Designing a binder for a YjbF family lipoprotein

Target, a YjbF family lipoprotein from Gammaproteobacteria: MGKQAAAIPYASVNLSIGRAGGLLILAEKTDDLTFWQSSTRETVVFRDGYLASTQGLQGNLLYSRMGDGQSGPMALWRVADNGQTLHYAVERGWRDAKGNTHAAQGEASFECEAEPEPRELPLTTLDLTRCVESVAWTDGAKTRSVVWREPATGRIWAGDVAAWPGGLRVTWDVARPWW

Starting binder, a 75-residue minibinder: SLFEEFYEEAKDLFPDEDELKEIIEKEIESGLSKVILRNFLIMRILQINPSKFKEKQKIAKERFGVEVPDSFFNR

Folding the sequences together gives this model.
Amino acid sequence: MGKQAAAIPYASVNLSIGRAGGLLILAEKTDDLTFWQSSTRETVVFRDGYLASTQGLQGNLLYSRMGDGQSGPMALWRVADNGQTLHYAVERGWRDAKGNTHAAQGEASFECEAEPEPRELPLTTLDLTRCVESVAWTDGAKTRSVVWREPATGRIWAGDVAAWPGGLRVTWDVARPWW
Amino acid sequence: SLFEEFYEEAKDLFPDEDELKEIIEKEIESGLSKVILRNFLIMRILQINPSKFKEKQKIAKERFGVEVPDSFFNR
Repeated sequence: MGKQAAAIPYASVNLSIGRAGGLLILAEKTDDLTFWQSSTRETVVFRDGYLASTQGLQGNLLYSRMGDGQSGPMALWRVADNGQTLHYAVERGWRDAKGNTHAAQGEASFECEAEPEPRELPLTTLDLTRCVESVAWTDGAKTRSVVWREPATGRIWAGDVAAWPGGLRVTWDVARPWW
Repeated sequence: SLFEEFYEEAKDLFPDEDELKEIIEKEIESGLSKVILRNFLIMRILQINPSKFKEKQKIAKERFGVEVPDSFFNR
């Protein structure tokens, strides 16, 4: 894992979805969006470093709206670092492997641990704050997602998220940041 | 329409009218948001005719605010 990332001098993330995984390399960025691609052009889109969309996978996240949708997660989550639990509405849309389109709505709570803890990343070890997004979906499903954020900036260095209720988990670690 | 908007934005970057229209139609069918779709359209255009990459890279940044790294073809 670390050897591949060390050999690649470009902004990159190690990402897994189910049993599939590998190093994704930055393809594009604009505003708060970054687009990360595999060698076969499977693409993961982050907003402020949090999972926003995918393309080229068997099932794909089409969109993820948080709150009123005007702020990205970095701005939305800023106050949670002082121990406050945030609550916001979420909506996600996805296309499953059979091509059927779905949407779900839920209420999220987001809370961070008080103390950072060391986390090994592909090329370094950083003290990161562990934060949990818990979503209660209107159909009764529940999902729990975790992000590890840099305390000073709120930058997301790693994630372990449920893309949608009943979907596969998406996990990633930043190897070389785009910032 | 979204199709017409994307076509007008990209027609001078891609000389084959029929091919561009097909690319735009396929991307719209993905169901992704407008901003994300535009970024995918730009990536498709960059992949076609790589000899013009540096020219298209400059236009992507200046016209659309999309930064494409020099490593775009490295994987």

Every structure and every outcome below is a prediction model's view of the interface, not a laboratory result, so whether any of these designs really binds is unknown.

Design 1. Two substitutions on the binder's helix 3 come together: leucine in place of Phe40, and glutamate in place of Gln47. Does the complex gain or lose?
Prediction: it ranks far worse, and the starting binder remains the working design. Phe40 had packed on the target's Phe35, Thr43, Val45 and Gln55, while Gln47 lay against the target's Arg41. With both changed, the model no longer places the binder with confidence, so there are no new contacts to read and the cause stays open.

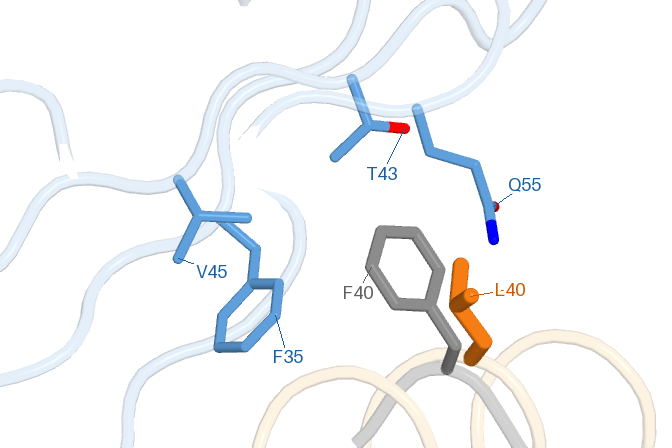
Leucine (orange) in place of the binder's Phe40 (gray), laid onto the earlier pose, with the target's Phe35, Thr43, Val45 and Gln55 in blue. Here and below, any dashes link polar atoms that lie close in one sampled model; a bond that most other predictions lack is treated as absent in the text.

Design 2. What if methionine stands in place of Glu29, near the end of helix 2, and valine in place of Phe40?
Prediction: the pair is expected to destabilize the complex strongly, and the working design is unchanged. Glu29 had made only slight contact with the target's Arg95, and Phe40 held its four-residue patch around the target's Phe35. No trustworthy pose emerges for the new pair. One possible factor is that methionine removes a negative charge near the positive Arg95.

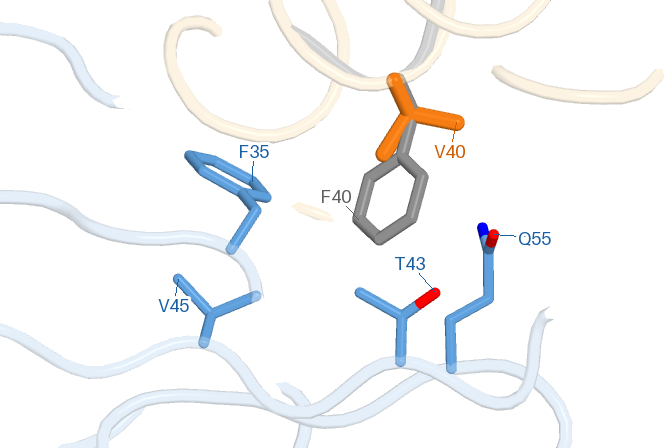
Valine in place of the binder's Phe40, laid onto the earlier pose, near the target's Phe35, Thr43, Val45 and Gln55.

Design 3. Glu29 now becomes arginine, and threonine takes the place of Asn39 on helix 3. How does this rank?
Prediction: far worse, so nothing is carried forward. Asn39 had packed on the target's Phe35, and Glu29 had sat at the edge of the target's Arg95. The predicted arrangement is again too uncertain to show what replaces those contacts. Arginine at 29 would bring a positive charge towards another positive charge, which may contribute, though the threonine came along too.

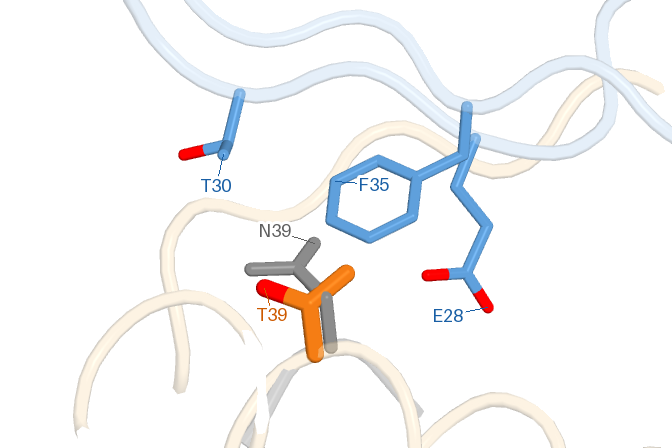
Threonine in place of the binder's Asn39, with the target's Glu28, Thr30 and Phe35.

Design 4. Two substitutions fall in the binder's C-terminal loop: threonine in place of Gly65 and alanine in place of Arg75. Can the loop take them?
Prediction: the design ranks far worse, and the working design stays. The backbone of Gly65 had hydrogen-bonded to the target's Thr30. Arg75 had packed on the target's Ser38 and Ser39, with its charge uncomfortably close to the like charge of the target's Arg41. The model offers no reliable pose for the pair, and the old contacts alone don't explain so large a drop.

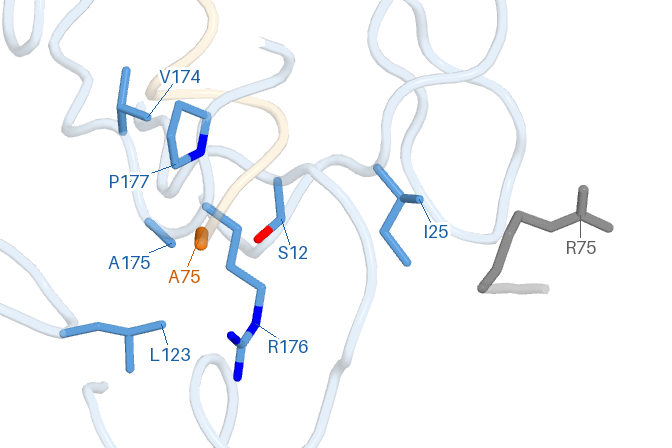
Alanine in place of the binder's Arg75, laid onto the earlier pose, with nearby target residues including Ile25, Leu123 and Arg176.

Design 5. Leucine replaces Glu67 and isoleucine replaces Arg75, trading two charged loop residues for greasy ones. Better or worse?
Prediction: this ranks far worse, and both substitutions are dropped. Glu67 had paired with the target's Lys29 through a salt bridge, packing and a hydrogen bond between backbones. The new complex has no dependable pose. Leucine cannot form that salt bridge, which is a likely part of the loss, but the change at Arg75 is not separated from it.

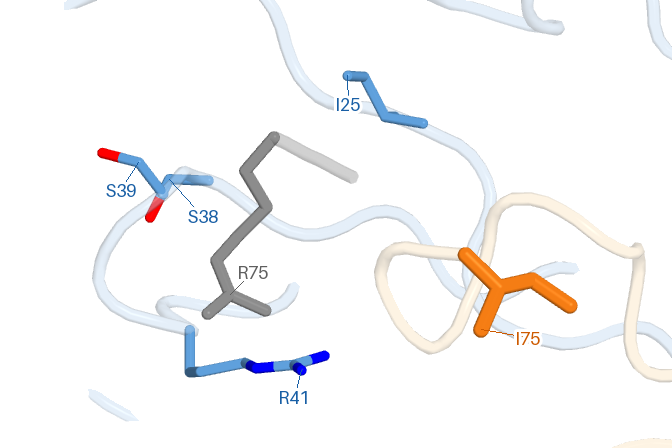
Isoleucine in place of the binder's Arg75, laid onto the earlier pose, with the target's Ile25, Ser38, Ser39 and Arg41.

Design 6. Consider two larger hydrophobic side chains: leucine in place of Asn39 and tryptophan in place of Arg75. Do they help?
Prediction: the design ranks worse, and the working design is kept. Yet contacts broaden. Leu39 packs on the target's Thr30 and Leu33 as well as Phe35, and Trp75 reaches the target's Leu23 and Ile25 besides Ser38 and Ser39. Elsewhere, the binder's Gly65 loses its hydrogen bond to Thr30 and Phe72 loses its packing on Arg41. The contacts don't settle which change matters, but more hydrophobic contact is not enough here.

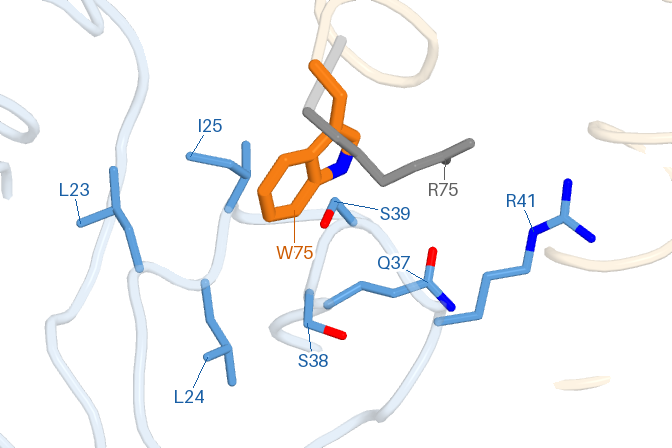
Tryptophan in place of the binder's Arg75, among the target's Leu23, Ile25, Ser38, Ser39 and Arg41.

Design 7. On helix 3, glutamate goes in place of Val35 and alanine in place of Asn39. What does the target make of one new charge and one smaller side chain?
Prediction: the pair ranks better and becomes the working design. Val35 had made only slight contact with the target's Leu33. Glu35 packs on Leu33 and forms a salt bridge with the target's Arg47, despite sitting near the like-charged Asp32. Ala39 still packs on the target's Phe35. The new salt bridge is a plausible source of the gain, though the two substitutions are not tested apart.

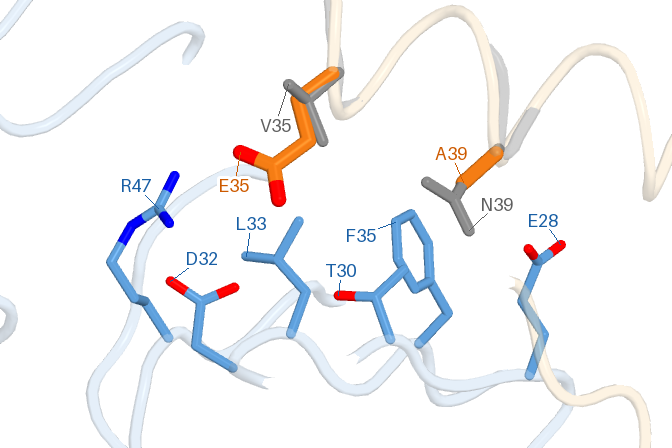
Glutamate in place of the binder's Val35 and alanine in place of Asn39, with the target's Asp32, Leu33, Phe35 and Arg47.

Design 8. One substitution stands alone: glutamine in place of Leu37, a helix 3 residue with no steady contact with the target. Can it matter?
Prediction: it is predicted to stabilize the complex, and it joins the working design. Gln37 doesn't touch the target steadily either, and the only listed shift is that the binder's Arg75 stops packing on the target's Ile25. The contacts therefore don't explain the gain. What can be said is that a polar side chain is preferred to a greasy one at this spot.

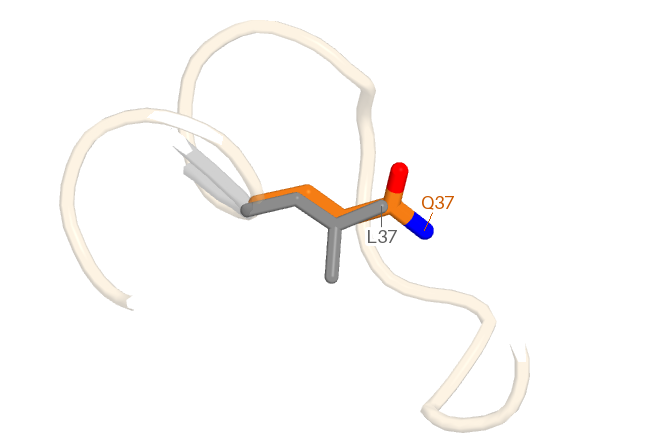
Glutamine in place of the binder's Leu37, with no target residue close enough to be drawn.

Design 9. Leucine returns in place of Phe40, this time with alanine in place of Pro69 in the C-terminal loop. Does the pair suit the updated binder?
Prediction: it ranks far worse, and the working design holds. Leu40 keeps its packing on the target's Phe35 but gives up Thr43, Val45 and Gln55. Ala69 seems to do well, packing on the target's Leu26 and Ala27 and adding a hydrogen bond between backbones with Ala27. Meanwhile the binder's Asn74 stops packing on the target's Tyr10. These mixed changes don't account for the size of the fall.

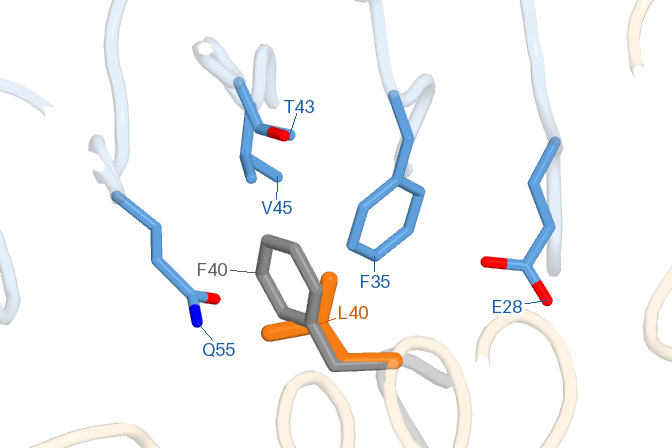
Leucine in place of the binder's Phe40, with the target's Glu28, Phe35, Thr43, Val45 and Gln55.

Design 10. Tyrosine in place of Glu35 meets histidine in place of Pro69. Can an aromatic ring do the work of a charge?
Prediction: this is expected to destabilize the complex strongly, and neither substitution is kept. Tyr35 hydrogen-bonds to the target's Thr30 and packs on Thr30 and Leu33, but the salt bridge to the target's Arg47 is gone. His69 packs on the target's Leu26 and Ala27. Losing the negative charge opposite Arg47 may weigh against the design, with histidine's share unknown.

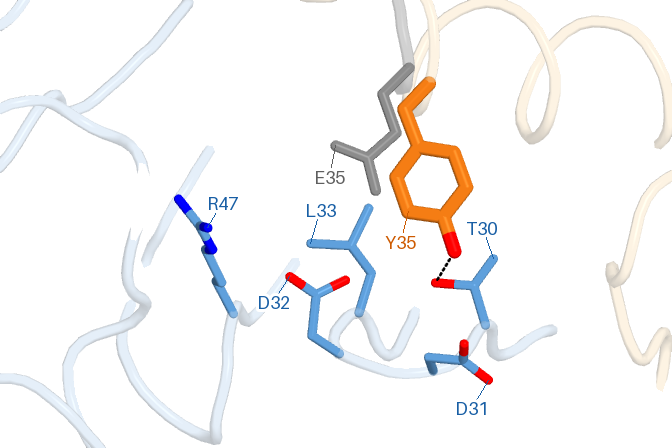
Tyrosine in place of the binder's Glu35, with the target's Thr30, Asp32, Leu33 and Arg47.

Design 11. What follows from arginine in place of Ser30, at the end of helix 2, with tyrosine in place of Phe72 in the C-terminal loop?
Prediction: the design ranks far worse, leaving the working design as it was. The backbone of Ser30 had hydrogen-bonded to the target's Arg95. Arg30 packs on the target's Gln55 instead, and that bond disappears, which may be part of the cost. Tyr72 keeps the packing of Phe72 on the target's Ala27.

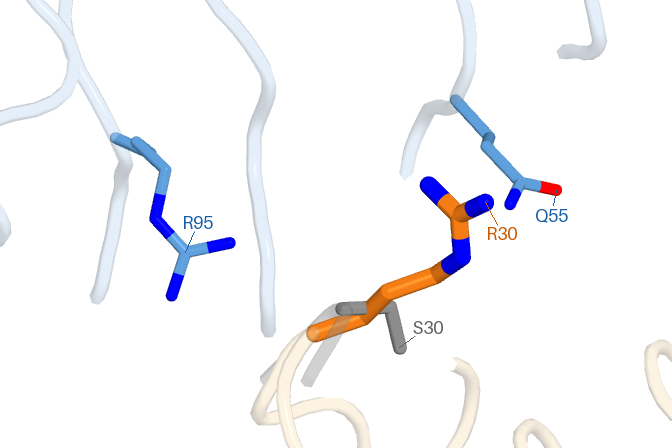
Arginine in place of the binder's Ser30, with the target's Gln55 and Arg95.

Design 12. Now tyrosine replaces Phe72 by itself. Is one added hydroxyl group noticeable?
Prediction: yes, the design ranks worse, and phenylalanine stays. Tyr72 packs on the target's Ala27 just as Phe72 did, and the binder's Ile36 and Pro69 even gain packing, on the target's Val45 and Leu26. However, the binder's Asn74 loses its hydrogen bond to the target's Tyr10. A polar group added to a side chain that packs on small, nonpolar Ala27 may be a poor fit.

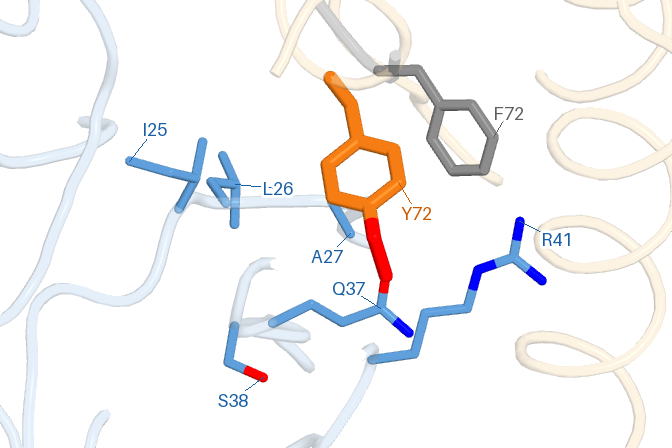
Tyrosine in place of the binder's Phe72, with the target's Ile25, Leu26, Ala27 and Arg41.

Design 13. Methionine takes the place of Phe40, and aspartate that of Val66 in the loop. How does the complex respond?
Prediction: it ranks far worse, and the working design is untouched. Phe40 had covered the patch around the target's Phe35, and Val66 had packed on the target's Glu28. Confidence in the binder's placement is lost, so the new contacts can't be read. Aspartate would set a negative charge near negative Glu28, which likely hurts, but methionine may share the blame.

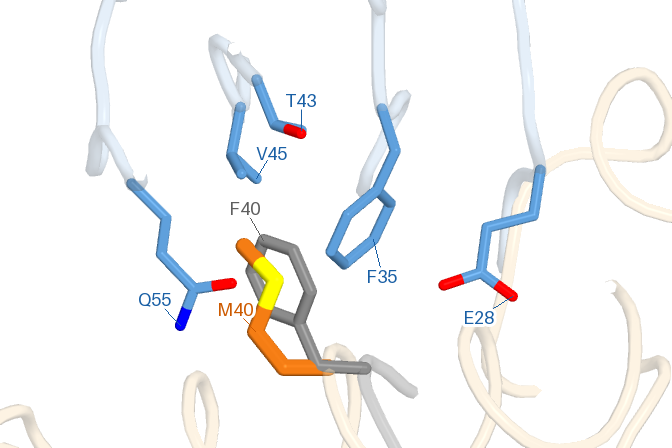
Methionine in place of the binder's Phe40, laid onto the earlier pose, with the target's Phe35, Thr43, Val45 and Gln55.

Design 14. Tyrosine in place of Glu29 comes with serine in place of Arg75. Does swapping two charges for two polar, uncharged groups pay?
Prediction: the pair ranks far worse and goes no further. In the working design, the backbone of Glu29 hydrogen-bonds to the target's Arg95. Tyr29 packs on the target's Asn60 and Leu62 instead. Ser75 packs on the target's Ile25, which Arg75 had only grazed. The binder's Glu35 and Arg44 also lose their bonds to the target's Arg47 and Gln55. Removing a negative charge near Arg95 may contribute.

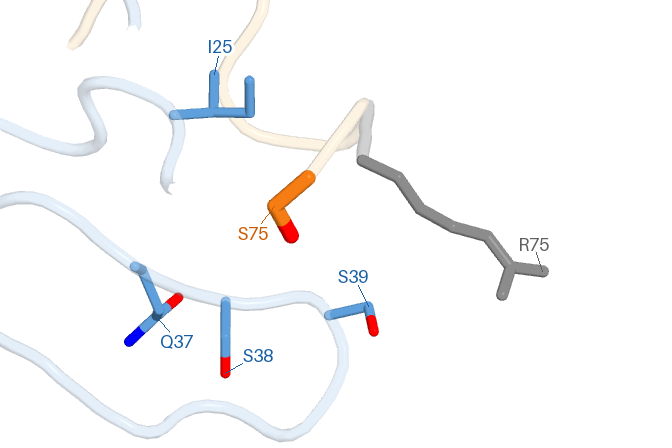
Serine in place of the binder's Arg75, with the target's Ile25, Gln37, Ser38 and Ser39.

Design 15. The pair from design 1 comes back, leucine in place of Phe40 and glutamate in place of Gln47, now on a binder that carries Glu35, Gln37 and Ala39. Same result?
Prediction: no, this time it ranks better and becomes the working design. Leu40 packs only on the target's Phe35, but the binder's Ile36 now packs on the target's Val45. Gln47 had hydrogen-bonded to the target's Gln37 and packed on Arg41; Glu47 forms a salt bridge with Arg41. That pairing of opposite charges may help, and the binder's Arg75 also packs on Arg41 and Ile25. The surrounding sequence evidently matters, since the same pair fails on the starting binder.

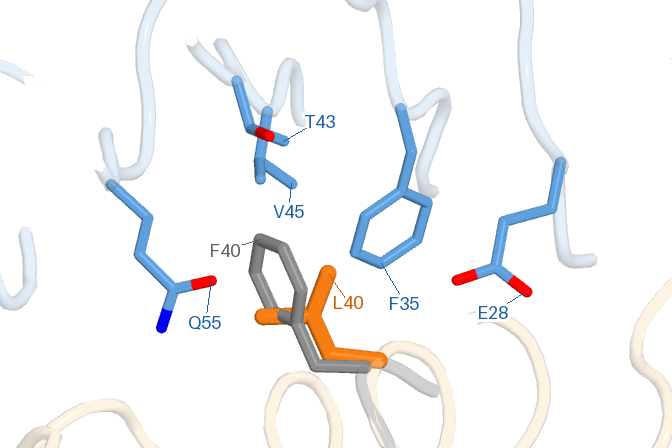
Leucine in place of the binder's Phe40, with the target's Glu28, Phe35, Thr43, Val45 and Gln55.

Design 16. Glutamine is placed at Arg44 on helix 3, and phenylalanine at Pro69 in the loop. Will the interface absorb both?
Prediction: the design ranks far worse, so both are set aside. Arg44 had hydrogen-bonded to the target's Gln55, and Pro69 had packed on the target's Ala27. No pose can be trusted for the pair. Glutamine is shorter than arginine and uncharged, so it may fail to replace the contact with Gln55, but the two substitutions can't be separated.

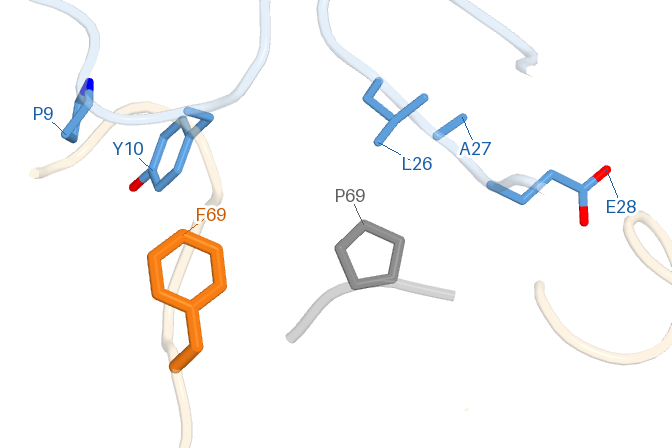
Phenylalanine in place of the binder's Pro69, laid onto the earlier pose, with the target's Tyr10, Leu26, Ala27 and Glu28.

Design 17. Glycine replaces Ser30, and phenylalanine goes back in place of Leu40. Does restoring the ring improve matters?
Prediction: the design ranks worse, and the working design stands. Phe40 recovers its packing on the target's Phe35, Thr43, Val45 and Gln55. Gly30 has no steady contact, so the backbone hydrogen bond from Ser30 to the target's Arg95 is lost, although the binder's Glu29 gains a salt bridge there. Arg44 also loses its hydrogen bond to Gln55. The loss at position 30 may outweigh the wider packing, but the pair doesn't prove it.

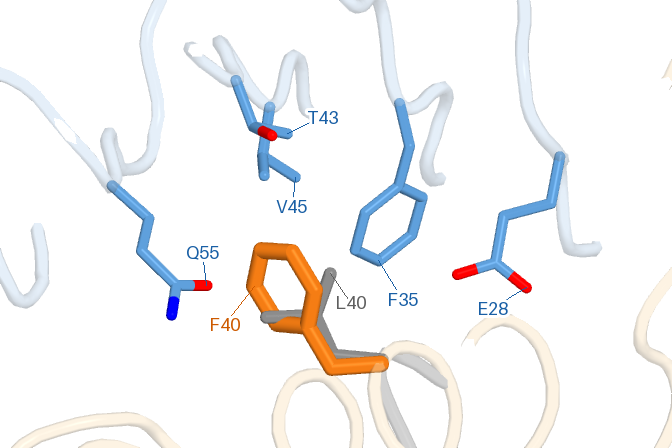
Phenylalanine in place of the binder's Leu40, with the target's Glu28, Phe35, Thr43, Val45 and Gln55.

The best design overall is therefore the one from design 15, which carries Glu35, Gln37, Ala39, Leu40 and Glu47 and is predicted to rank far better than the starting binder.

Final binder: SLFEEFYEEAKDLFPDEDELKEIIEKEIESGLSKEIQRALLIMRILEINPSKFKEKQKIAKERFGVEVPDSFFNR

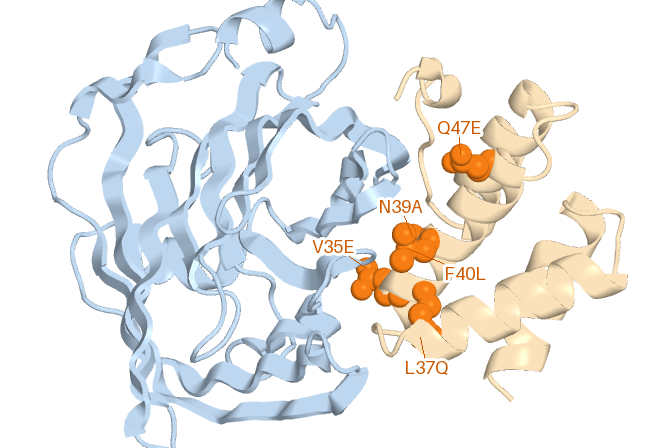
The whole final complex, target pale blue and binder pale orange, with the side chains that differ from the starting binder as orange spheres.

What this target wants from a binder

The predictions favor negative side chains opposite the target's positive ones. In the final design, Glu35 pairs with Arg47, Glu47 with Arg41 and Glu67 with Lys29. Every design that removes the charge at 35 or 67 ranks far worse, always with a second substitution present. Glu29, near Arg95, follows the same pattern.

Around the target's Phe35, the predictions favor a modest hydrophobic surface from helix 3: Ile36, Ala39 and Leu40. Position 40 depends on its surroundings. Leucine ranks better only alongside Glu47 on the updated helix, while valine and methionine fall far behind in the pairs tried. Wider packing by itself is no guide, as leucine at 39 and phenylalanine restored at 40 both appear in designs that rank worse.

At the edges, Phe72 should stay phenylalanine against Ala27, since tyrosine alone ranks worse. Pro69 is best left alone: alanine, histidine and phenylalanine all arrive in much weaker designs, though never by themselves. Ser30 and Arg44 are worth keeping for their hydrogen bonds to Arg95 and Gln55, and so is Arg75, whose four replacements all sit in losing pairs. At position 37, which doesn't touch the target, polar glutamine is favored over leucine.

The substitutions to avoid are a negative charge at Val66, beside the target's Glu28, and a positive one at Glu29, beside Arg95. Both cautions rest on paired substitutions, so they are sensible expectations and not settled rules.